# Side-chain replacements in a nanobody against a bacterial helix-hairpin-helix protein

The target was a bacterial helix-hairpin-helix DNA-binding motif class 1 domain-containing protein.

Target sequence: MRLAQWFCVAMWAGILVVPASAQVGKSVGLADVNTISQADLLNVPHMNPQIADAILAARPFDSITQLHELLLSHKLSAEQAAEVYAKVFVHINLNTATREEILLIPGAGKKMAREFDEYRPWKSFKQFDKEIGKYVGPDETARLAQYCFIPINLNTASDEDILSIPGVGPKLLAEFKEYRPYQSLKQFERAIGKYVDEKEVRRLARYVTVE

Starting nanobody, numbered sequentially along the chain: QVQLVESGGGLVQAGGSLRLSCAASGRTLSYFAMGWFRQAQGKEREFVATINWNGGRTYYTNSVKGRFTISRDDATNTVYLQMNSLKPEDTAIYYCAADRDSGVWEDEDEDDYDYWGQGTQVTVSS

The two are predicted to dock like this:
Amino acid sequence: MRLAQWFCVAMWAGILVVPASAQVGKSVGLADVNTISQADLLNVPHMNPQIADAILAARPFDSITQLHELLLSHKLSAEQAAEVYAKVFVHINLNTATREEILLIPGAGKKMAREFDEYRPWKSFKQFDKEIGKYVGPDETARLAQYCFIPINLNTASDEDILSIPGVGPKLLAEFKEYRPYQSLKQFERAIGKYVDEKEVRRLARYVTVE
Amino acid sequence: QVQLVESGGGLVQAGGSLRLSCAASGRTLSYFAMGWFRQAQGKEREFVATINWNGGRTYYTNSVKGRFTISRDDATNTVYLQMNSLKPEDTAIYYCAADRDSGVWEDEDEDDYDYWGQGTQVTVSS
């Protein structure tokens, strides 16, 4: 624990030396809808067994707008859906997300949508903390970061970056690294497809790039 | 949907005080920043003040700093503008507005605000 504790604890309260964030925003209370357990999903506001079963059957979601459409089709209002998104979400790509996707982040409105677009291409969450932090301060910047990712380079990414992908642990990390160098996403898909099914390959592929 | 209703306007002598209220209905104002704007006769609507979602940050146009205070009360879903040391130049219709960028407190751009009240008249006599 003492070796790992500087990674996780107390560093948020006072004097912080925080490593550069991984390429997928770290959840501090926000769950990825594609990997959340059924039990935890049932504790999300406005969930009932029918809606939870529909979500589980539709996974993996490729975008937050797909989840949004599903929730609206089950008669949640846009405001009720926003309460769901305080607890679960589908990460948006900071470099390609549509205005519609950005506006689904709780507490992100027209100004944030404009600022997210203004600084493209995003290269790191260090940049995000600096540029967005000017407008909302560090706590809100950290909250917004949970909803986002920046594509992870398969050939150069650190272990921490790869582990930031929801559902990726040490075993799958080792497999990501075993097949380096990658020259295409298709090569990645074939390699990782030895270990996970086609749906999981599709889910993982959205977080990564070869360039 | 969010409905905003201002109250508390009226006629007051220069040097006096007024407190404007903005009551929200529909959804709570959680995850909204709130602002006050004003429009004098024959002029464009101008920014007055903002407050972020939890009240931790506020921002004021220069002409009202030190005289006006924006605040919010989450229990009553209400935002206030306390106006002290009023001047004839403060005469305007005052509008309450809600912004989905809840963490922003320095946003003078009225186009960034999603919901607006109908306004309340403040008249400051010399």

All structures and binding effects described here, however plausible, were computed rather than measured.

## 1. R27→F and D114→A

According to the prediction, this mutant bound far worse than the starting design. In CDR1, R27 had rested against target E79 and formed a salt bridge with target E83, which phenylalanine cannot do. D114, in CDR3, had only grazed target K110. No reliable pose emerged, and neither replacement was kept.

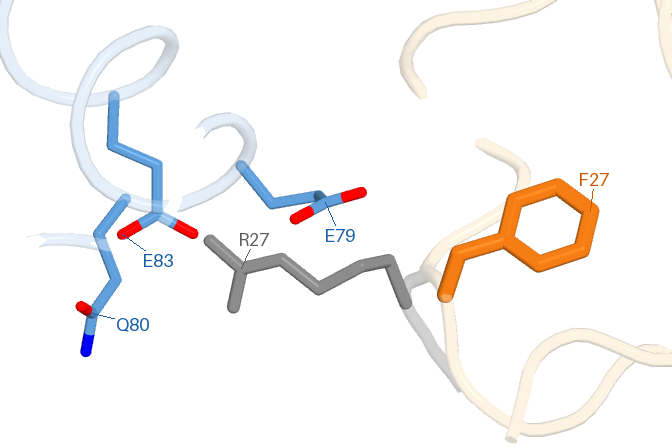
R27→F overlaid on the earlier pose near target E79, Q80 and E83, with the old side chain gray, the new one orange and target residues blue. The close-ups each come from a single predicted structure, whose polar contacts are dashed; some don't hold up in repeat predictions, and the text doesn't count them.

## 2. R100→Y, S102→I and G103→I

In this CDR3 mutant, predicted recognition of the target was better. Y100 hydrogen-bonded to the backbone of target G107, which arginine had hardly reached. I102 retained serine's backbone bond to that glycine and added packing against target G107, M112, V136, E140 and L144. Unlike the glycine it replaced, I103 lay against target K111, M112 and Y135, with a backbone hydrogen bond to the lysine.

The pose shifted, bringing binder W53 onto target E140 and binder R57 to the backbone of target K134 and Y135, while contacts with target E79 were lost. Burying more nonpolar surface probably helped, though no replacement was tested alone. All three were carried forward.

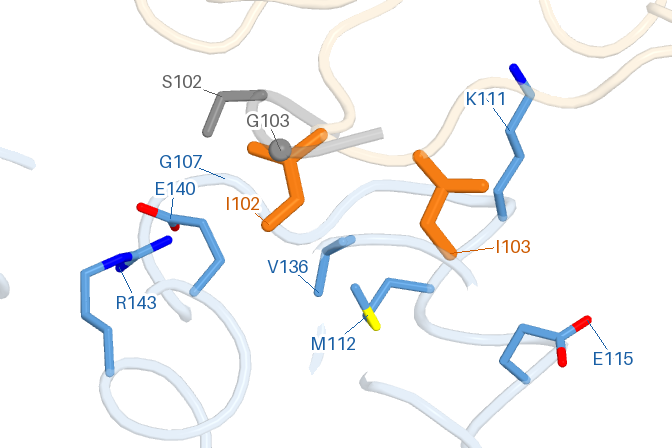
S102→I and G103→I among target G107, K111, M112, V136 and E140.

## 3. D99→N and Y113→Q

The computed effect of these CDR3 replacements was favorable. Position 99 traded a salt bridge with target K111 for a hydrogen bond, while position 113 went from brushing target K111 to brushing target K110. These contacts did not explain the gain. The mutant became the best design so far.

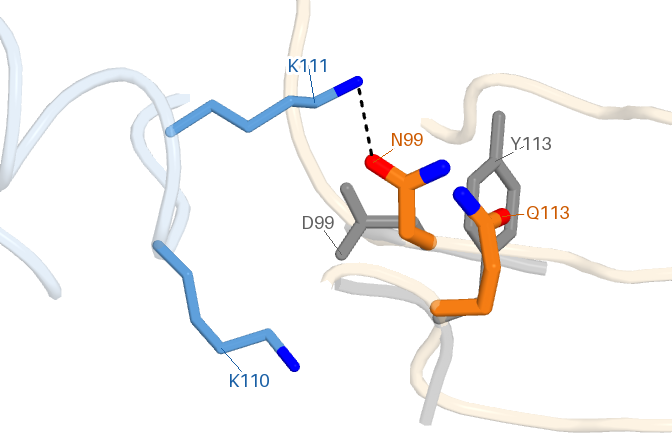
D99→N and Y113→Q beside target K110 and K111.

## 4. I102→N, D112→Y and Q113→Y

Binding was modelled for these three replacements, which together hurt it severely and left no dependable pose. Asparagine put a polar amide where I102 had met target M112, V136 and L144, and tyrosine removed the charge that paired D112 with target R114. Either could have mattered, whereas Q113 had made little contact. All three were dropped.

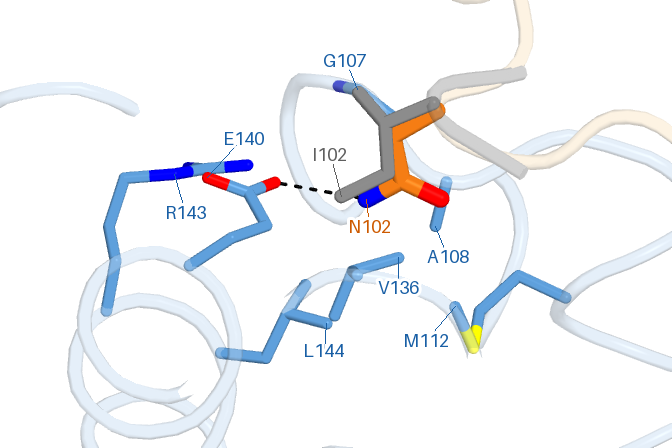
I102→N with target G107, M112, V136, E140 and L144.

## 5. N99→S, I103→V and D114→E

The prediction classed this mutant as strongly affinity-reducing. S99 lost the hydrogen bond to target K111, and the smaller V103 no longer packed against target Y135. E114 kept its charge but not the salt bridge that D114 by now made with target K110, suggesting that side-chain length mattered too. The best design so far stood.

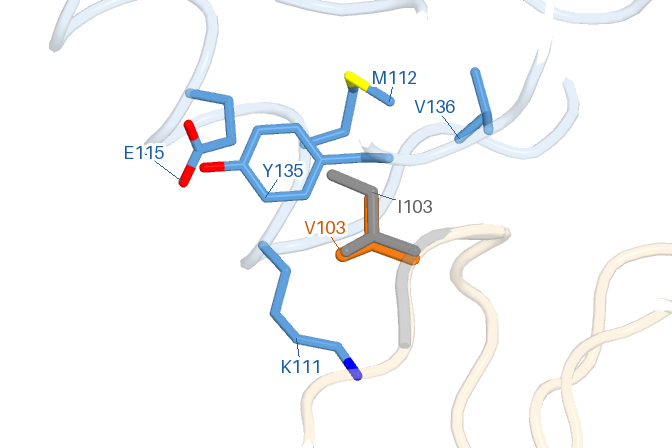
I103→V near target K111, M112 and Y135.

## 6. Y100→F

With Y100→F, the nanobody was expected to bind less avidly. The ring still lay on target G107, but the hydrogen bond to that residue's backbone and the packing against target A108 disappeared. Since only a hydroxyl was removed, that group probably helped hold the ring in place. Tyrosine stayed.

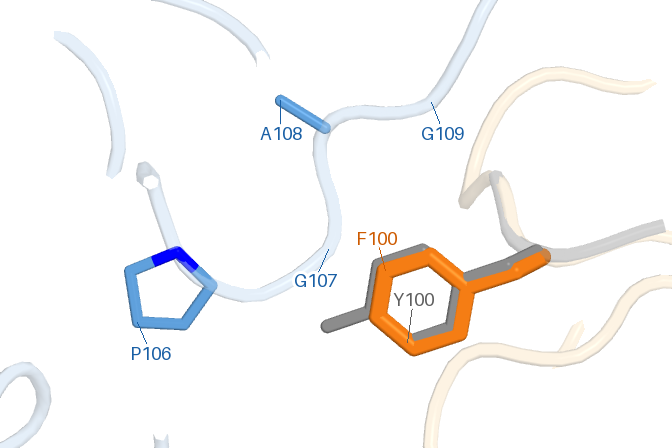
Y100→F beside target P106, G107, A108 and G109.

## 7. I102→L

According to the prediction, this mutant bound about as well as the best design so far. Leucine preserved the backbone bond to target G107 and all the packing except that against target E140. This largely nonpolar patch seemed to accept either shape. Isoleucine was retained.

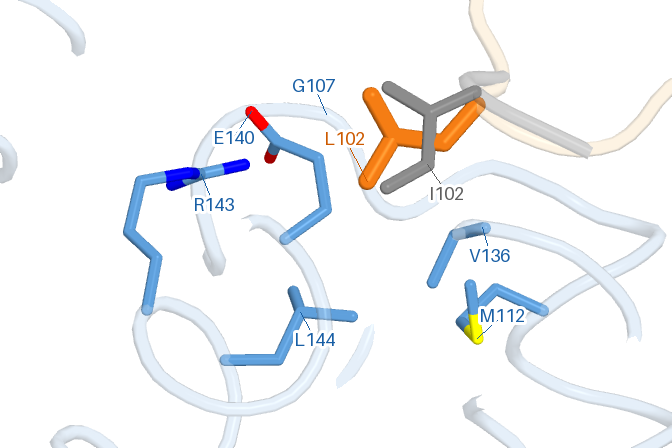
I102→L among target G107, M112, V136, E140 and L144.

## 8. Y31→L and R57→K

In this mutant, modelled recognition was much poorer. In CDR1, L31 still touched target P106 and G107 but lost tyrosine's contact with target R143. In CDR2, K57 bonded to the backbone of target Y135 alone, where arginine's broader guanidinium had also reached target K134. Binder Y100 gained a backbone bond to target G109, but it and I102 each lost some packing. Neither replacement was kept.

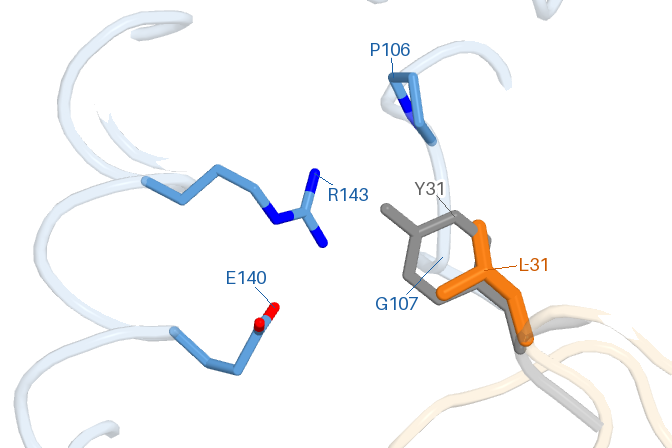
Y31→L near target P106, G107, E140 and R143.

## 9. F32→Y, I102→S and I103→A

The computed effect of this combination was highly unfavorable. Position 32, in CDR1, made no lasting contact before or after. S102 gained a hydrogen bond to target E140, but the two small residues gave up the isoleucines' packing against target M112, Y135, V136 and L144. Binder R57 and D101 also lost a hydrogen bond each. Shrinking both side chains probably loosened the fit, and the mutant was discarded.

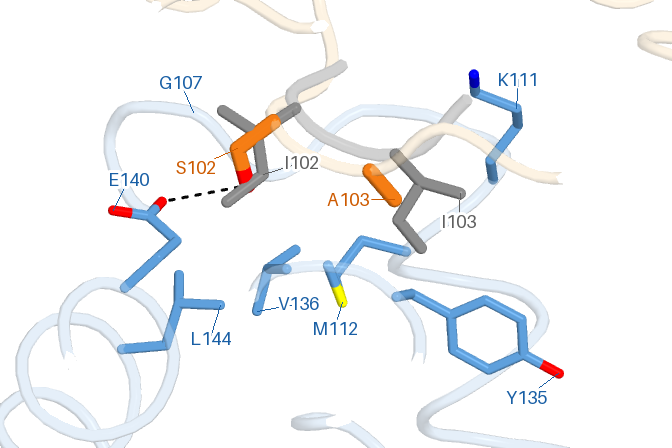
I102→S and I103→A with target M112, Y135, V136, E140 and L144.

## 10. D101→Q

Binding was modelled for D101→Q, which hurt it badly and gave no reliable pose. This CDR3 aspartate had hydrogen-bonded to the backbone of target G109, K110, K111 and M112, where a loop enters a helix. Exposed NH groups at a helix's start suit a compact carboxylate, and the longer, neutral glutamine presumably could not substitute. Aspartate stayed.

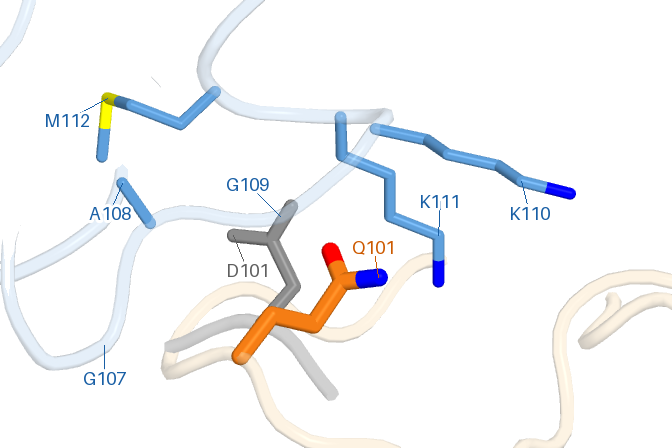
D101→Q beside target G109, K110, K111 and M112.

## 11. Y100→L and D101→Y

This mutant was classed as sharply reducing predicted affinity, and its placement was uncertain. Leucine lacked the hydroxyl that had reached target G107, while tyrosine was probably too bulky, as well as uncharged, for aspartate's place at the start of the target helix. Both were dropped.

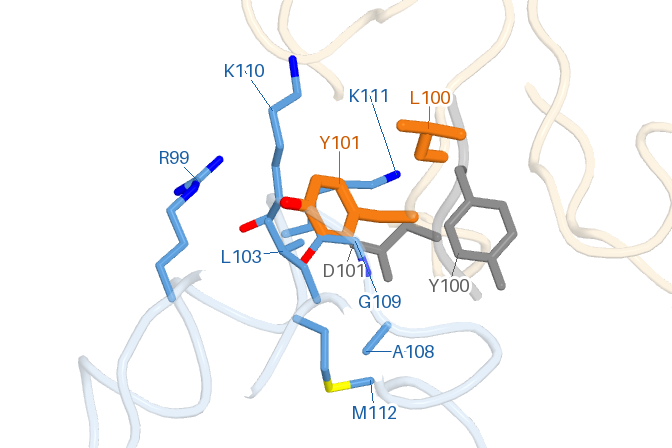
D101→Y and Y100→L overlaid on the earlier pose, with target A108 through M112.

## 12. W105→Y

With W105→Y, the nanobody was expected to bind more avidly. This CDR3 tryptophan had leaned on target K111, R114 and Y135. Tyrosine kept the packing against target K111 and Y135, gave up R114, and added a hydrogen bond to target E115. A ring bearing a hydroxyl seemed to suit a surface bordered by a carboxylate. This became the best design so far.

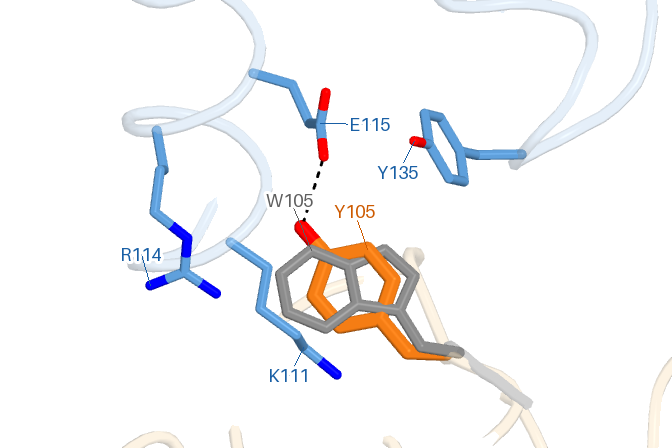
W105→Y among target K111, R114, E115 and Y135.

## 13. N99→S and D114→W

According to the prediction, this mutant bound far worse than the best design so far. N99 had hydrogen-bonded to target K111, and D114 had paired with target K110. Losing both links to these lysines was a plausible cause, but no trustworthy pose confirmed it. Neither replacement was kept.

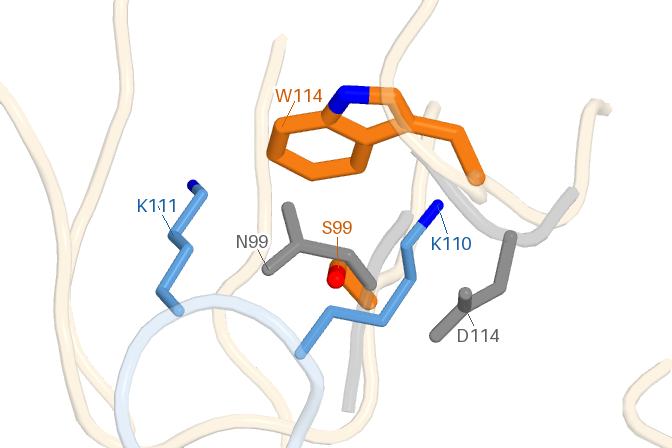
D114→W and N99→S near target K110 and K111.

## 14. Y100→N and I102→S

In this mutant, predicted recognition was poorer. N100 only skimmed the target loop that tyrosine had held. S102 exchanged most of isoleucine's packing for added hydrogen bonds to target G107 and E140. Elsewhere, CDR1 picked up contacts with target E79 and E83, while binder W53 left target E140. The mutant was set aside.

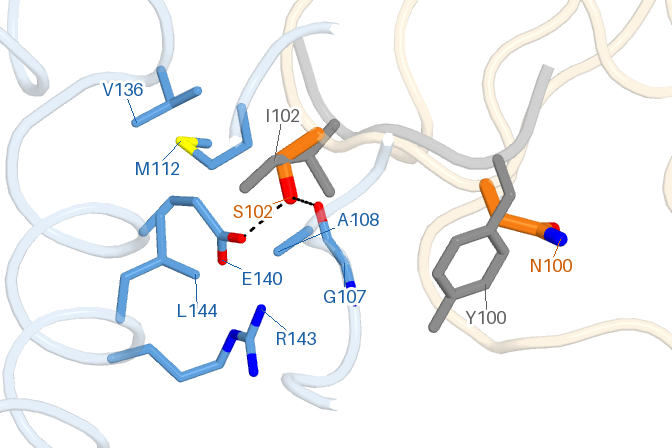
I102→S and Y100→N with target G107, A108, M112, V136 and E140.

## 15. Y100→N

The computed effect of Y100→N alone was highly unfavorable. The short amide lost tyrosine's hydrogen bond to target G107 and its packing on target G107 and A108. The penalty exceeded that in mutant 14, so S102 apparently softened it there, perhaps through its extra hydrogen bonds. Tyrosine was retained.

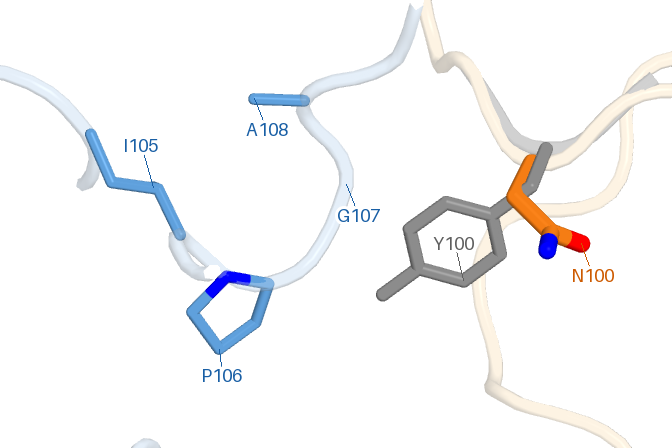
Y100→N beside target I105, P106, G107 and A108.

## 16. Y31→F, Y100→L and D101→W

Binding was modelled for this trio, which hurt it greatly and left the pose unresolved. F31 preserved the ring that had met target P106, G107 and R143, but the other replacements removed side chains that bonded to the target backbone. Those losses were the likelier cause, given mutants 6 and 10. None was carried forward.

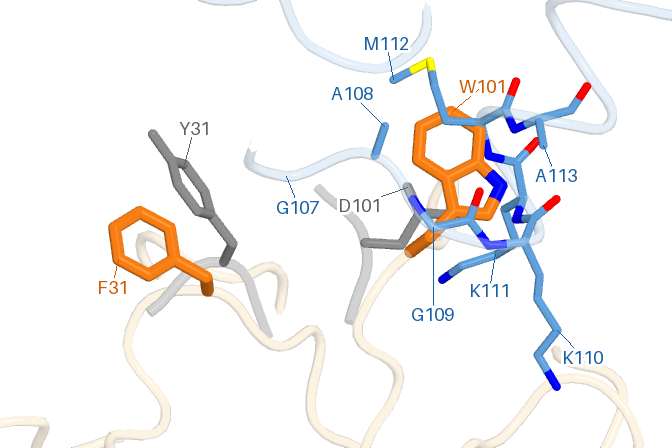
D101→W and Y31→F overlaid on the earlier pose, with target G107 through A113.

## 17. Y100→H

The prediction classed this mutant as strongly affinity-reducing. Although aromatic and able to hydrogen-bond, histidine made only glancing contact with target G107, A108 and G109, probably because it lacked tyrosine's reach. A new salt bridge between binder R27 and target E79 did not compensate, and tyrosine stayed.

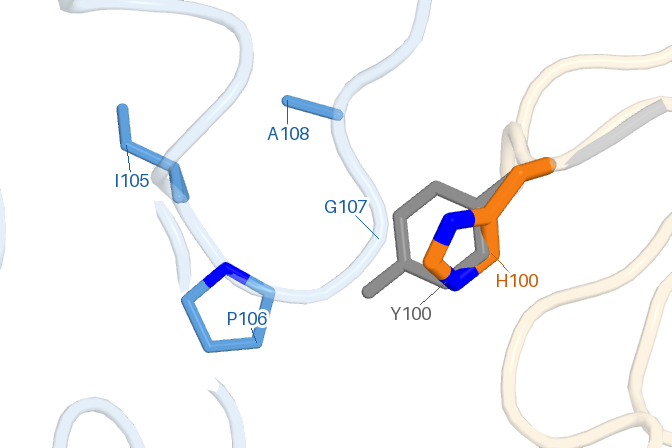
Y100→H beside target I105, P106, G107 and A108.

## What the predictions favored

The best design overall was mutant 12, carrying D99→N, R100→Y, S102→I, G103→I, W105→Y and Y113→Q. It was predicted to bind far better than the starting nanobody, with a confidently modelled interface.

Final sequence: QVQLVESGGGLVQAGGSLRLSCAASGRTLSYFAMGWFRQAQGKEREFVATINWNGGRTYYTNSVKGRFTISRDDATNTVYLQMNSLKPEDTAIYYCAANYDIIVYEDEDEDDQDYWGQGTQVTVSS

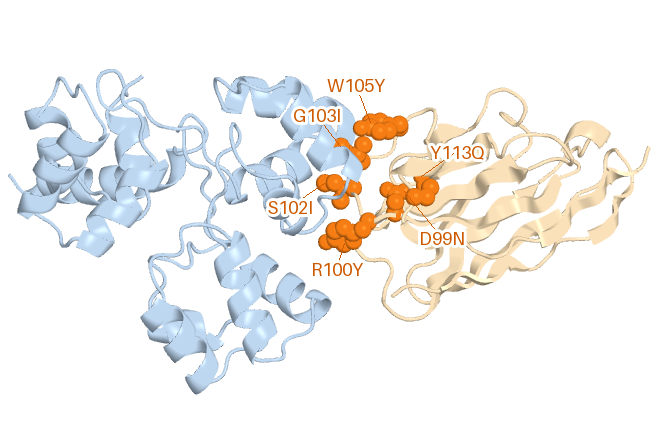
The final complex, with the target pale blue, the nanobody pale orange and side chains that differ from the start as orange spheres.

The predictions favored a CDR3 that gripped the target backbone from G107 to M112, using tyrosine at binder position 100 and aspartate at 101. Beside these, they favored sizeable aliphatic residues against target M112 and its surroundings: isoleucine or leucine at 102, and isoleucine at 103. Tyrosine at 105 combined packing with a bond to target E115.

Around this core, binder N99, D112 and D114 met target K111, R114 and K110, respectively, while binder Y31 and R57 added support, although these positions were changed only in combinations. The changes to avoid were replacing binder Y100 or D101, shrinking 102 and 103 together and, less certainly, disturbing the aspartates facing the target's basic helix.